# Reshaping a Nanobody Interface on a Chromo Shadow Domain

## The surface and the starting binder

The surface covered by this binder mixes greasy and charged ground. Neighbouring strands supply lysine, arginine, asparagine and aromatic side chains, and a tyrosine on a nearby helix and a loop with an aspartate and a proline border them. The target is a chromo shadow domain-containing protein from the aphid *Macrosiphum euphorbiae*, and the binder is a nanobody. Structures and binding verdicts alike were computed, and no experiment stands behind them.

Target sequence: MANIATPTTKSFYVFNGFEAGLKPRDIINLKNYNGQNYFLIKWWKTEDPTFVKTEVANARCPLLVCEFYQKHTVFKGATILSKGKRNLT

Starting nanobody: QVQLQESGGGLVQAGGSLRLSCAASGSISSLITMDWDRQAPGKQRELVATIFSSGNTLYADSVKGRFTISRDNAKNTVYLQMNSLKPEDTAVYYCNAIERSSGGKVRVYWGQGTQVTVSS

Backbone model:
């Protein structure tokens, strides 16, 4: 496209790669964008990740969704531990 | 290890401008994205702008045409130029960076936030 500088966000960055046959590699962030929740998904064989609605990712790559939430919540446990020694002693 | 420090927030009148900075200390070898989020009291945190490693950008509709995200690779700093500010832009603004590390893992960094208050 001659105008990659197309003014509208052509949706390249908000783009459901599953419809293009892309294979998801990892879910690397979760953002509220324009009032809706999107995962930022990194795809194999692509340079930039794209934002995909959470409902799409939940249906099409649930294991990656679970891994994402595990990375972001499990460590409440790791940080909570802690003190070790309770004590203060 | 990378630490992010936001600066540039403050009180400004409607119609005014501010420039936020997010400086990464430490070495970032393989940045995937840097972005700005904001959260106003009582509201959900929302994405304001993203800049990808390619230099491409994405903006929330509410700020398009008024805000510009940019990056200085030599300083590992991202900026948010905010023009034509409105009271609805009042929020704490947070910088977020995602780095690809070796082995395919990613690391996510957050700043502590900087307050922007736009008075009418």
């Amino acid at each position: 496209m001659a105008n990659i500088a197309t003014p509208t966000t052509k949706s390249f960055y908000v783009f459901n790669g599953f419809e293009a046959g892309l294979k998801p590699r990892d879910i690397i962030n979760l953002k509220n964008y324009n009032g809706q929740n999107y995962f930022l998904i990194k795809w194999w064989k692509t340079e930039d990740p794209t934002f995909v609605k959470t409902e799409v990712a939940n249906a099409r790559c649930p294991l990656l969704v679970c891994e994402f939430y595990q990375k972001h919540t499990v460590f409440k446990g790791a940080t909570i531990l802690s003190k070790g020694k309770r004590n203060l002693t | 290890q990378v630490q992010l420090q936001e600066s540039g927030g403050g009180l400004v009148q409607a119609g005014g401008s501010l420039r936020l900075s997010c400086a990464a200390s430490g070495s970032i070898s393989s940045l995937i994205t840097m972005d700005w989020d904001r959260q106003a009291p009582g509201k959900q945190r929302e994405l304001v702008a993203t800049i990808f490693s390619s230099g491409n950008t994405l903006y929330a509709d509410s700020v398009k045409g008024r805000f510009t995200i940019s990056r200085d690779n030599a300083k590992n700093t991202v900026y948010l130029q905010m023009n034509s500010l409105k009271p609805e832009d009042t929020a704490v603004y947070y910088c977020n960076a995602i780095e690809r590390s070796s082995g395919g893992k990613v690391r996510v960094y957050w700043g502590q936030g900087t307050q922007v208050t736009v008075s009418s």

Residues are numbered sequentially along each chain, not by an antibody scheme. In the starting model, binder D35 (CDR1) and D37 (framework) formed salt bridges with target K31. Binder F52 and L58, both in CDR2, covered target Y13 and its surroundings, with L58 also reaching V14, Y33 and F51. In CDR3, binder N96 hydrogen-bonded to target N29 and K31, I98 packed on N29, and V106 packed on I28. Binder R100 sat near target R25 and K42, which carry the same charge.

## G104R

This mutation replaced a CDR3 glycine that had no steady contact with the target. The mutant scored above the running best and was carried forward. The R104 side chain hydrogen-bonded to the backbone of target R25 and formed a salt bridge with D26, while binder R100 no longer sat close to R25. The likely reason is charge: arginine gave D26 an opposite partner that glycine could not.

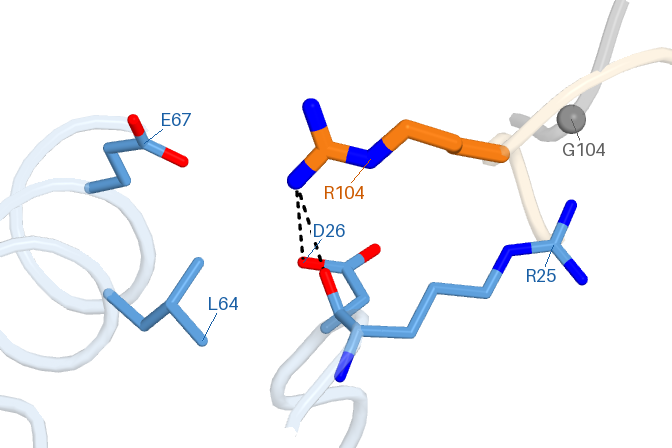
Close-up of G104R with target residues R25, D26, L64 and E67; the old side chain is gray, the new one orange and the target blue. In every panel, a dashed line is a polar contact in that particular model; the text counts only contacts that most of the models share.

## F52Q

Binder F52, in CDR2, packed on target Y13 and F51. Glutamine put a polar side chain in its place. The mutation is predicted to weaken binding greatly, so the running best stayed. No reliable placement came out of the model, so there are no new contacts to read; a plausible cause is the loss of an aromatic ring beside two others.

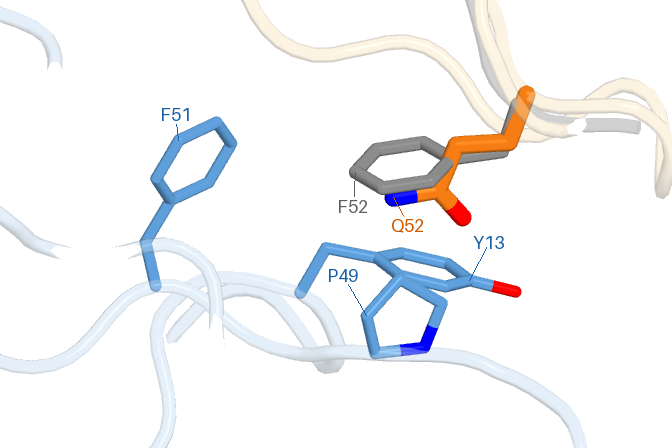
Close-up of F52Q, laid onto the earlier design's pose, with target residues Y13, P49 and F51.

## R104G and K105R

This mutant returned position 104 to glycine, removing the side chain that held the backbone of target R25 and paired with D26. It also exchanged one positive residue for another at K105, which had no steady contact. Affinity is expected to drop sharply, and the running best was kept. The interface was not modelled with confidence. Losing the charge partner of D26 probably contributed, but the share owed to K105R is unknown.

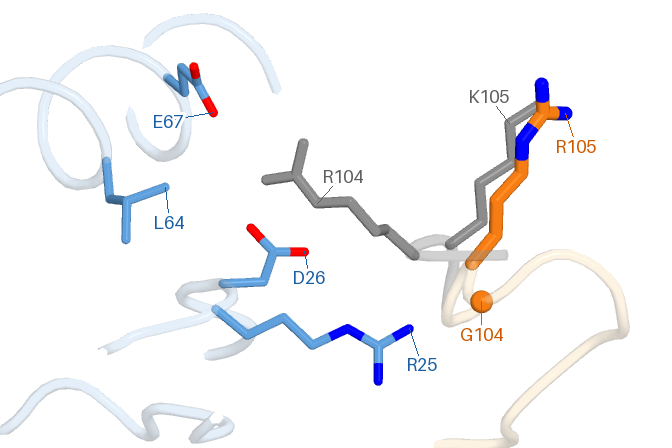
Close-up of R104G and K105R, laid onto the earlier design's pose, with target residues R25, D26, L64 and E67.

## F52L

Here the same CDR2 phenylalanine, still packed on target Y13 and F51, became leucine, which is greasy but not aromatic. The mutant scored far below the running best, which remained in place. Again the model gave no trustworthy pose. Since leucine keeps the greasy character, the result suggests that the ring itself mattered.

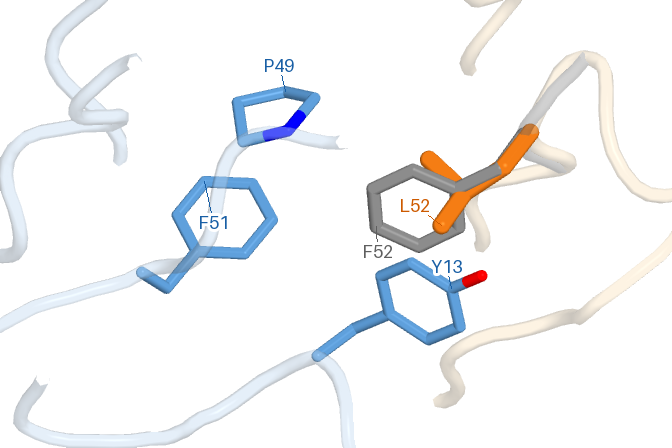
Close-up of F52L, laid onto the earlier design's pose, with target residues Y13, P49 and F51.

## K105E

Binder K105 lay in CDR3 without a steady target contact, and this mutation reversed its charge. Predicted binding was essentially unchanged, and the running best was retained. E105 touched nothing steadily either, although the backbone of neighbouring G103 gained a hydrogen bond to target R25. A side chain that meets no partner would be expected to have little effect.

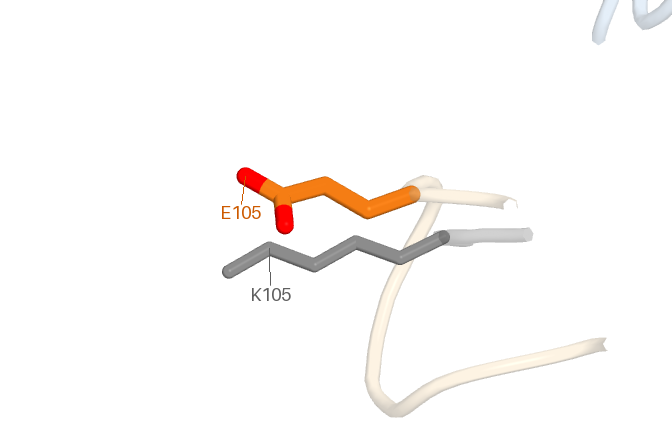
Close-up of K105E, with no target residue close enough to be drawn.

## V106Y and R107D

Binder V106 packed on target I28, while its CDR3 neighbour R107 had no steady contact. The mutant exchanged them for tyrosine and aspartate. It is expected to enhance affinity, and it became the running best. Y106 kept the packing on I28, added packing on D26 and hydrogen-bonded to D26; D107 made no steady contact. Tyrosine's mix of ring and hydroxyl suits this pairing of greasy and polar neighbours, though the two mutations were not tested apart.

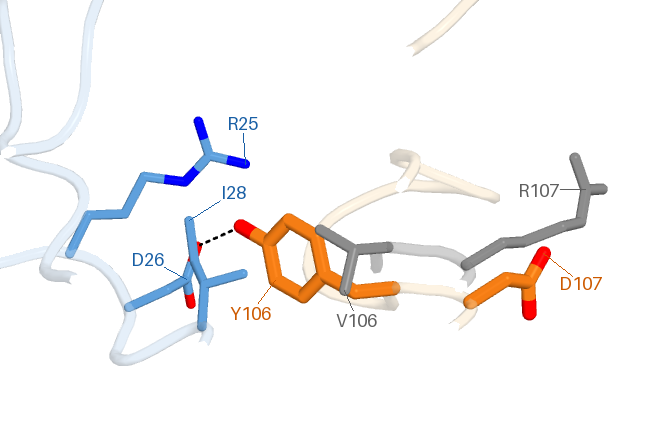
Close-up of V106Y and R107D with target residues R25, D26 and I28.

## F52A and R104G

Binder F52 packed on target Y13 and F51. R104 held the backbone of R25 and formed salt bridges with D26 and E67. This mutant cut both side chains back, to alanine and glycine. It scored below the running best, which was not replaced. The pose shifted: A52 still met Y13, the backbone of G104 hydrogen-bonded to R25, and binder S54 and N56 lost their hydrogen bonds to Y13. Lost size and lost charge both fit the result, and neither can be singled out.

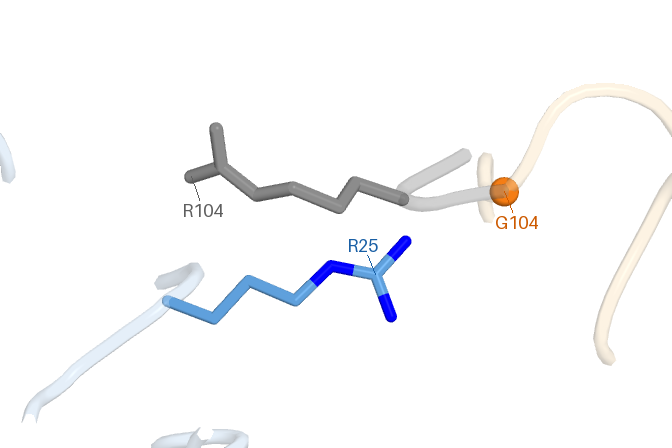
Close-up of R104G, with the old binder laid onto the new pose and target residue R25 drawn.

## S54N

Binder S54, in CDR2, hydrogen-bonded to target Y13. Asparagine is larger but also polar. The mutant scored level with the running best and was not carried forward. N54 kept the hydrogen bond to Y13, while binder R104 lost its salt bridge with E67. Swapping one small polar residue for another plausibly changed little.

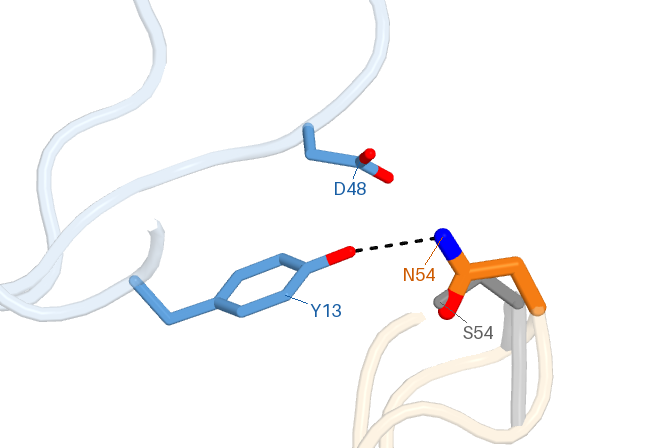
Close-up of S54N, with the old binder laid onto the new pose and target residues Y13 and D48 drawn.

## I32S and R104Y

Binder I32, in CDR1, packed on target I28 and P49; R104 still served R25, D26 and E67. The mutant placed serine at the first position and tyrosine at the second. A large predicted loss followed, leaving the running best unchanged. S32 had no steady contact, and Y104 packed on R25 and W44. Binder Y106 also lost its contacts with D26. Tyrosine cannot replace arginine's positive charge beside D26, but the serine may have cost as much.

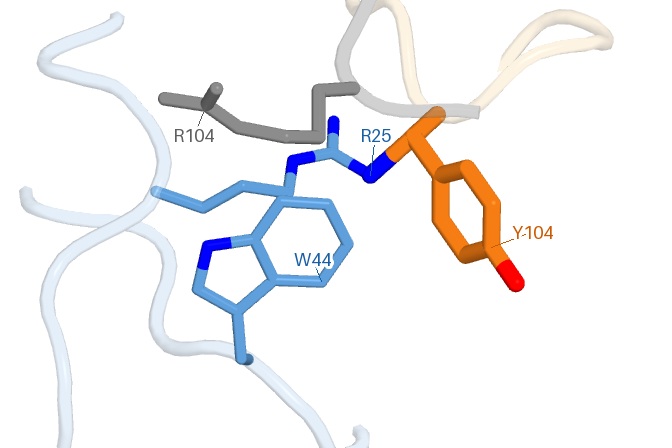
Close-up of R104Y, with the old binder laid onto the new pose and target residues R25 and W44 drawn.

## S54N and V108N

S54N returned, again replacing a serine bonded to target Y13, now alongside a mutation at V108, a CDR3 residue with no steady contact. The pair is predicted to strengthen binding, and the mutant became the running best. N54 hydrogen-bonded to both Y13 and D48, and N108 came only marginally near N29 and H72. As S54N alone had made no difference, the gain points to V108N or to the combination, yet such faint contacts do not explain it.

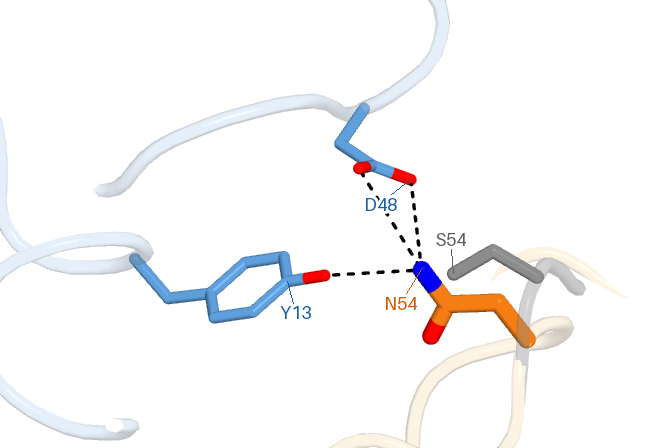
Close-up of S54N with target residues Y13 and D48.

## F52M and Y106T

Binder F52 now packed on target Y13 and P49, and Y106 hydrogen-bonded to R25 and D26 while packing on D26 and I28. Methionine and threonine took their places. The mutant is expected to reduce affinity, and the running best stood. M52 still packed on Y13 and P49, and T106 kept a hydrogen bond to D26 and packing on I28, but the pose shifted and binder N54 and N56 lost their hydrogen bonds to Y13. Both mutations removed an aromatic ring, which may be the common thread.

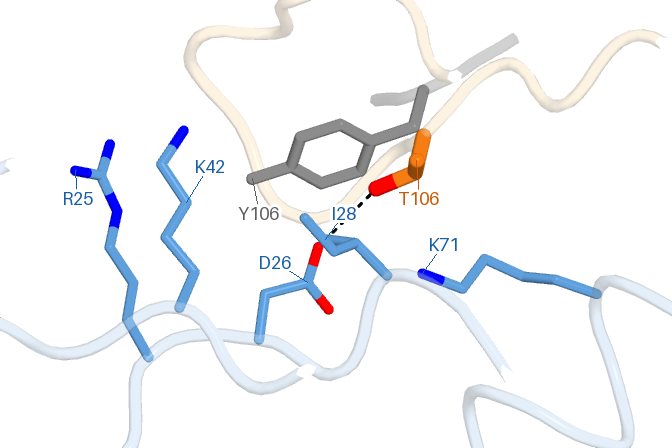
Close-up of Y106T with target residues R25, D26, I28, K42 and K71.

## D35W and I98T

In CDR1, binder D35 formed a salt bridge with target K31; in CDR3, I98 packed on I28 and N29. Tryptophan and threonine replaced them. Predicted binding fell heavily, so the running best was kept. The binder settled in a different pose, with W35 against F15 and T98 without steady contact. Tryptophan has no charge to offer K31, a probable part of the loss, though I98T was changed too.

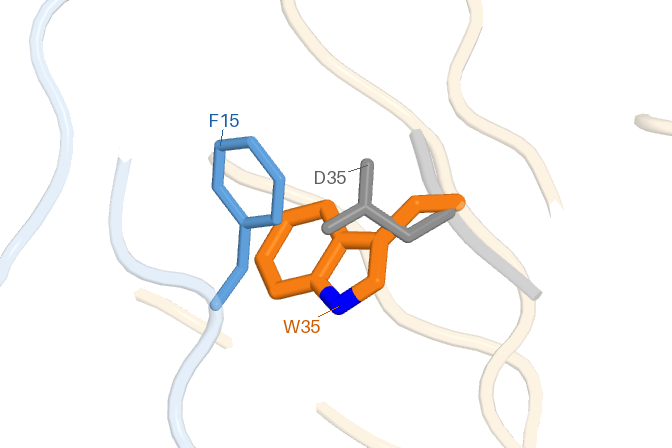
Close-up of D35W, with the old binder laid onto the new pose and target residue F15 drawn.

## I98W and R104G

Binder I98 packed on target I28 and N29, and R104 paired with D26 and held the backbone of R25. The mutant enlarged the first side chain and removed the second. It scored far below the running best, which stayed. With no dependable pose, contacts cannot divide the blame; the lost charge beside D26 and the bulk of tryptophan are both candidates.

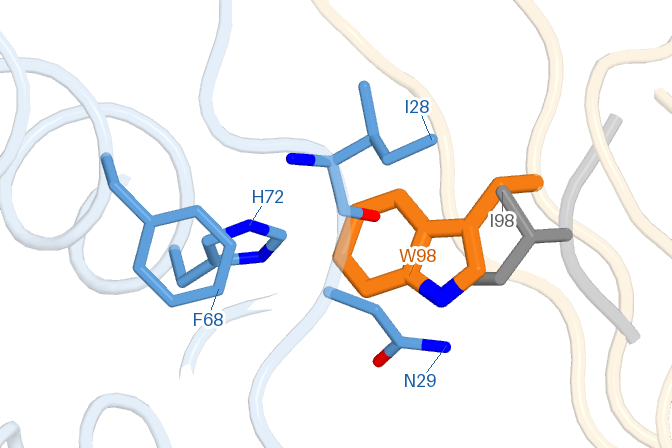
Close-up of I98W with target residues I28, N29, F68 and H72.

## L58Y and Y106I

Binder L58, in CDR2, packed on target K10, V14, Y33 and F51, while Y106 bonded to R25 and D26 and packed on D26 and I28. Here tyrosine replaced the leucine and isoleucine replaced the tyrosine. The outcome was a large predicted loss, and the running best held. The model did not settle on a credible interface. Isoleucine cannot hydrogen-bond through its side chain, which may have hurt, but L58Y cannot be excluded.

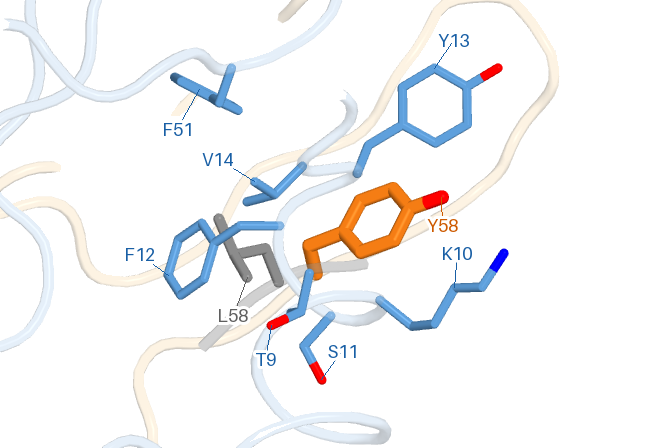
Close-up of L58Y with target residues T9, K10, S11, F12, Y13, V14 and F51.

## T57H and N96L

Binder T57, in CDR2, had no steady contact, whereas N96, in CDR3, hydrogen-bonded to target N29 and K31. They became histidine and leucine. The mutant is predicted to bind much more weakly, and the running best remained. H57 also lacked steady contact, and L96 kept only a marginal approach to K31. Leucine's side chain cannot form the lost hydrogen bonds, the likelier source of the drop.

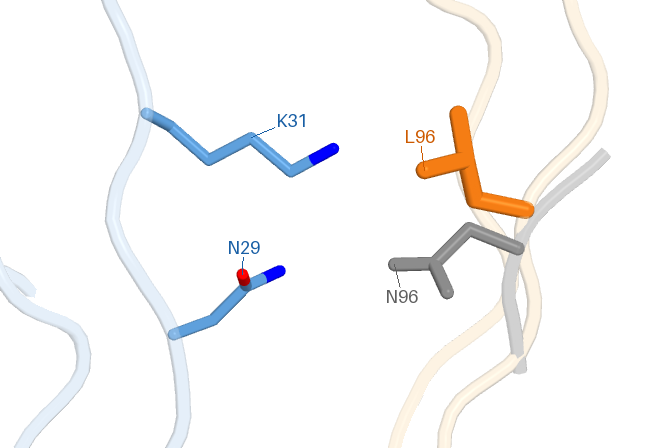
Close-up of N96L with target residues N29 and K31.

## T57V and N108G

T57 again had no steady contact, and binder N108 lay only at the edge of target N29 and H72. Valine and glycine were introduced. The mutant scored below the running best, which was retained. V57 touched nothing steadily, G108 came marginally near K85, and binder L47 lost its packing on F51. These small changes do not clearly explain the predicted loss.

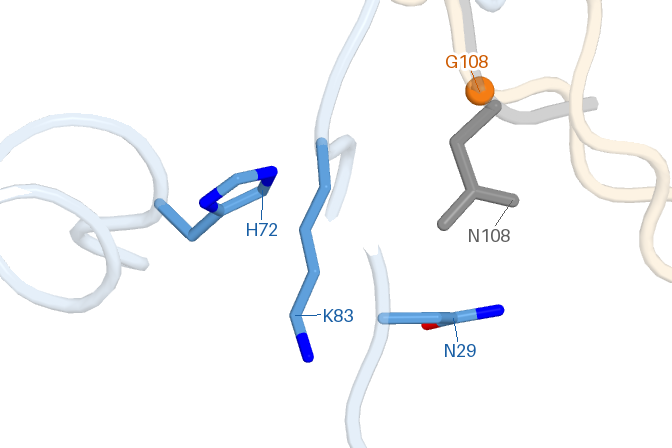
Close-up of N108G with target residues N29, H72 and K83.

## N54Y and L58E

Binder N54 hydrogen-bonded to target Y13 and D48, and L58 packed on K10, V14, Y33 and F51. The mutant introduced a bulky tyrosine and a negatively charged glutamate. Affinity is expected to fall steeply, and the running best was unchanged. No convincing pose emerged. A charge placed among V14, Y33 and F51 is a reasonable suspect, even with K10 nearby, but N54Y may share the cost.

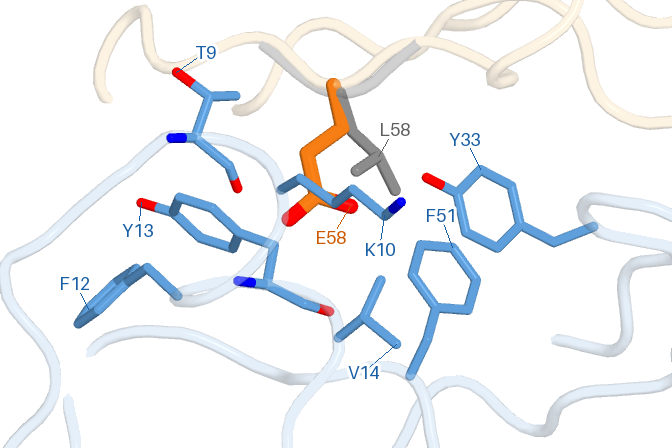
Close-up of L58E, laid onto the earlier design's pose, with target residues T9, K10, F12, Y13, V14, Y33 and F51.

## The overall best design

The best design was the S54N and V108N mutant, which also carried G104R, V106Y and R107D. Its predicted binding was far stronger than that of the starting nanobody, and its interface was modelled with confidence.

Best nanobody: QVQLQESGGGLVQAGGSLRLSCAASGSISSLITMDWDRQAPGKQRELVATIFSNGNTLYADSVKGRFTISRDNAKNTVYLQMNSLKPEDTAVYYCNAIERSSGRKYDNYWGQGTQVTVSS

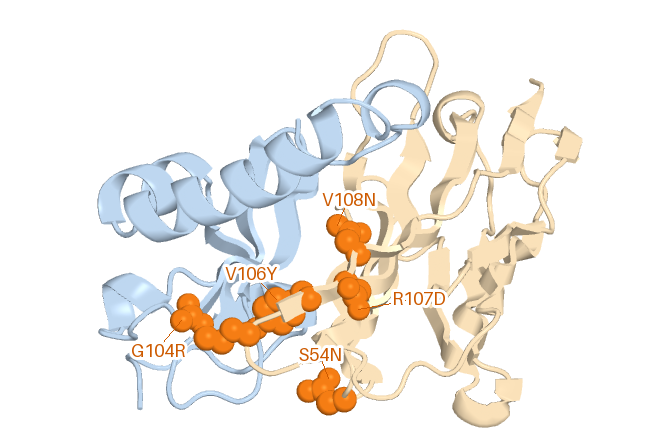
The whole final complex, with the target pale blue, the binder pale orange and the side chains that differ from the start shown as orange spheres.

## What this target wants from a binder

The predictions favor an aromatic side chain at binder position 52, against target Y13: glutamine and leucine each failed there alone, and alanine and methionine lost in pairs. They also favor a positive, long side chain at 104 beside target D26. Arginine gained there on its own, while every mutant that removed it scored worse, always with a second mutation present.

Tyrosine at 106 looks well suited to D26 and I28, although it arrived with R107D, and threonine and isoleucine were tried only in pairs. Similar caution applies to keeping a negative charge at 35 for K31, a hydrogen-bonding asparagine at 96 for N29 and K31, and medium-sized greasy residues at 98 and 58. At 54, serine and asparagine scored alike in isolation. Asparagine at 108 appeared in the best design for reasons the contacts leave open.

What to avoid, on these predictions, is stripping the ring from 52, discarding the charge at 104, or putting a charge into the greasy pocket around 58. Position 105, which met no steady partner, tolerated a full charge reversal and offers little leverage. The framework contacts, such as D37 with K31 and L47 with Y33, were never varied, so their importance remains untested.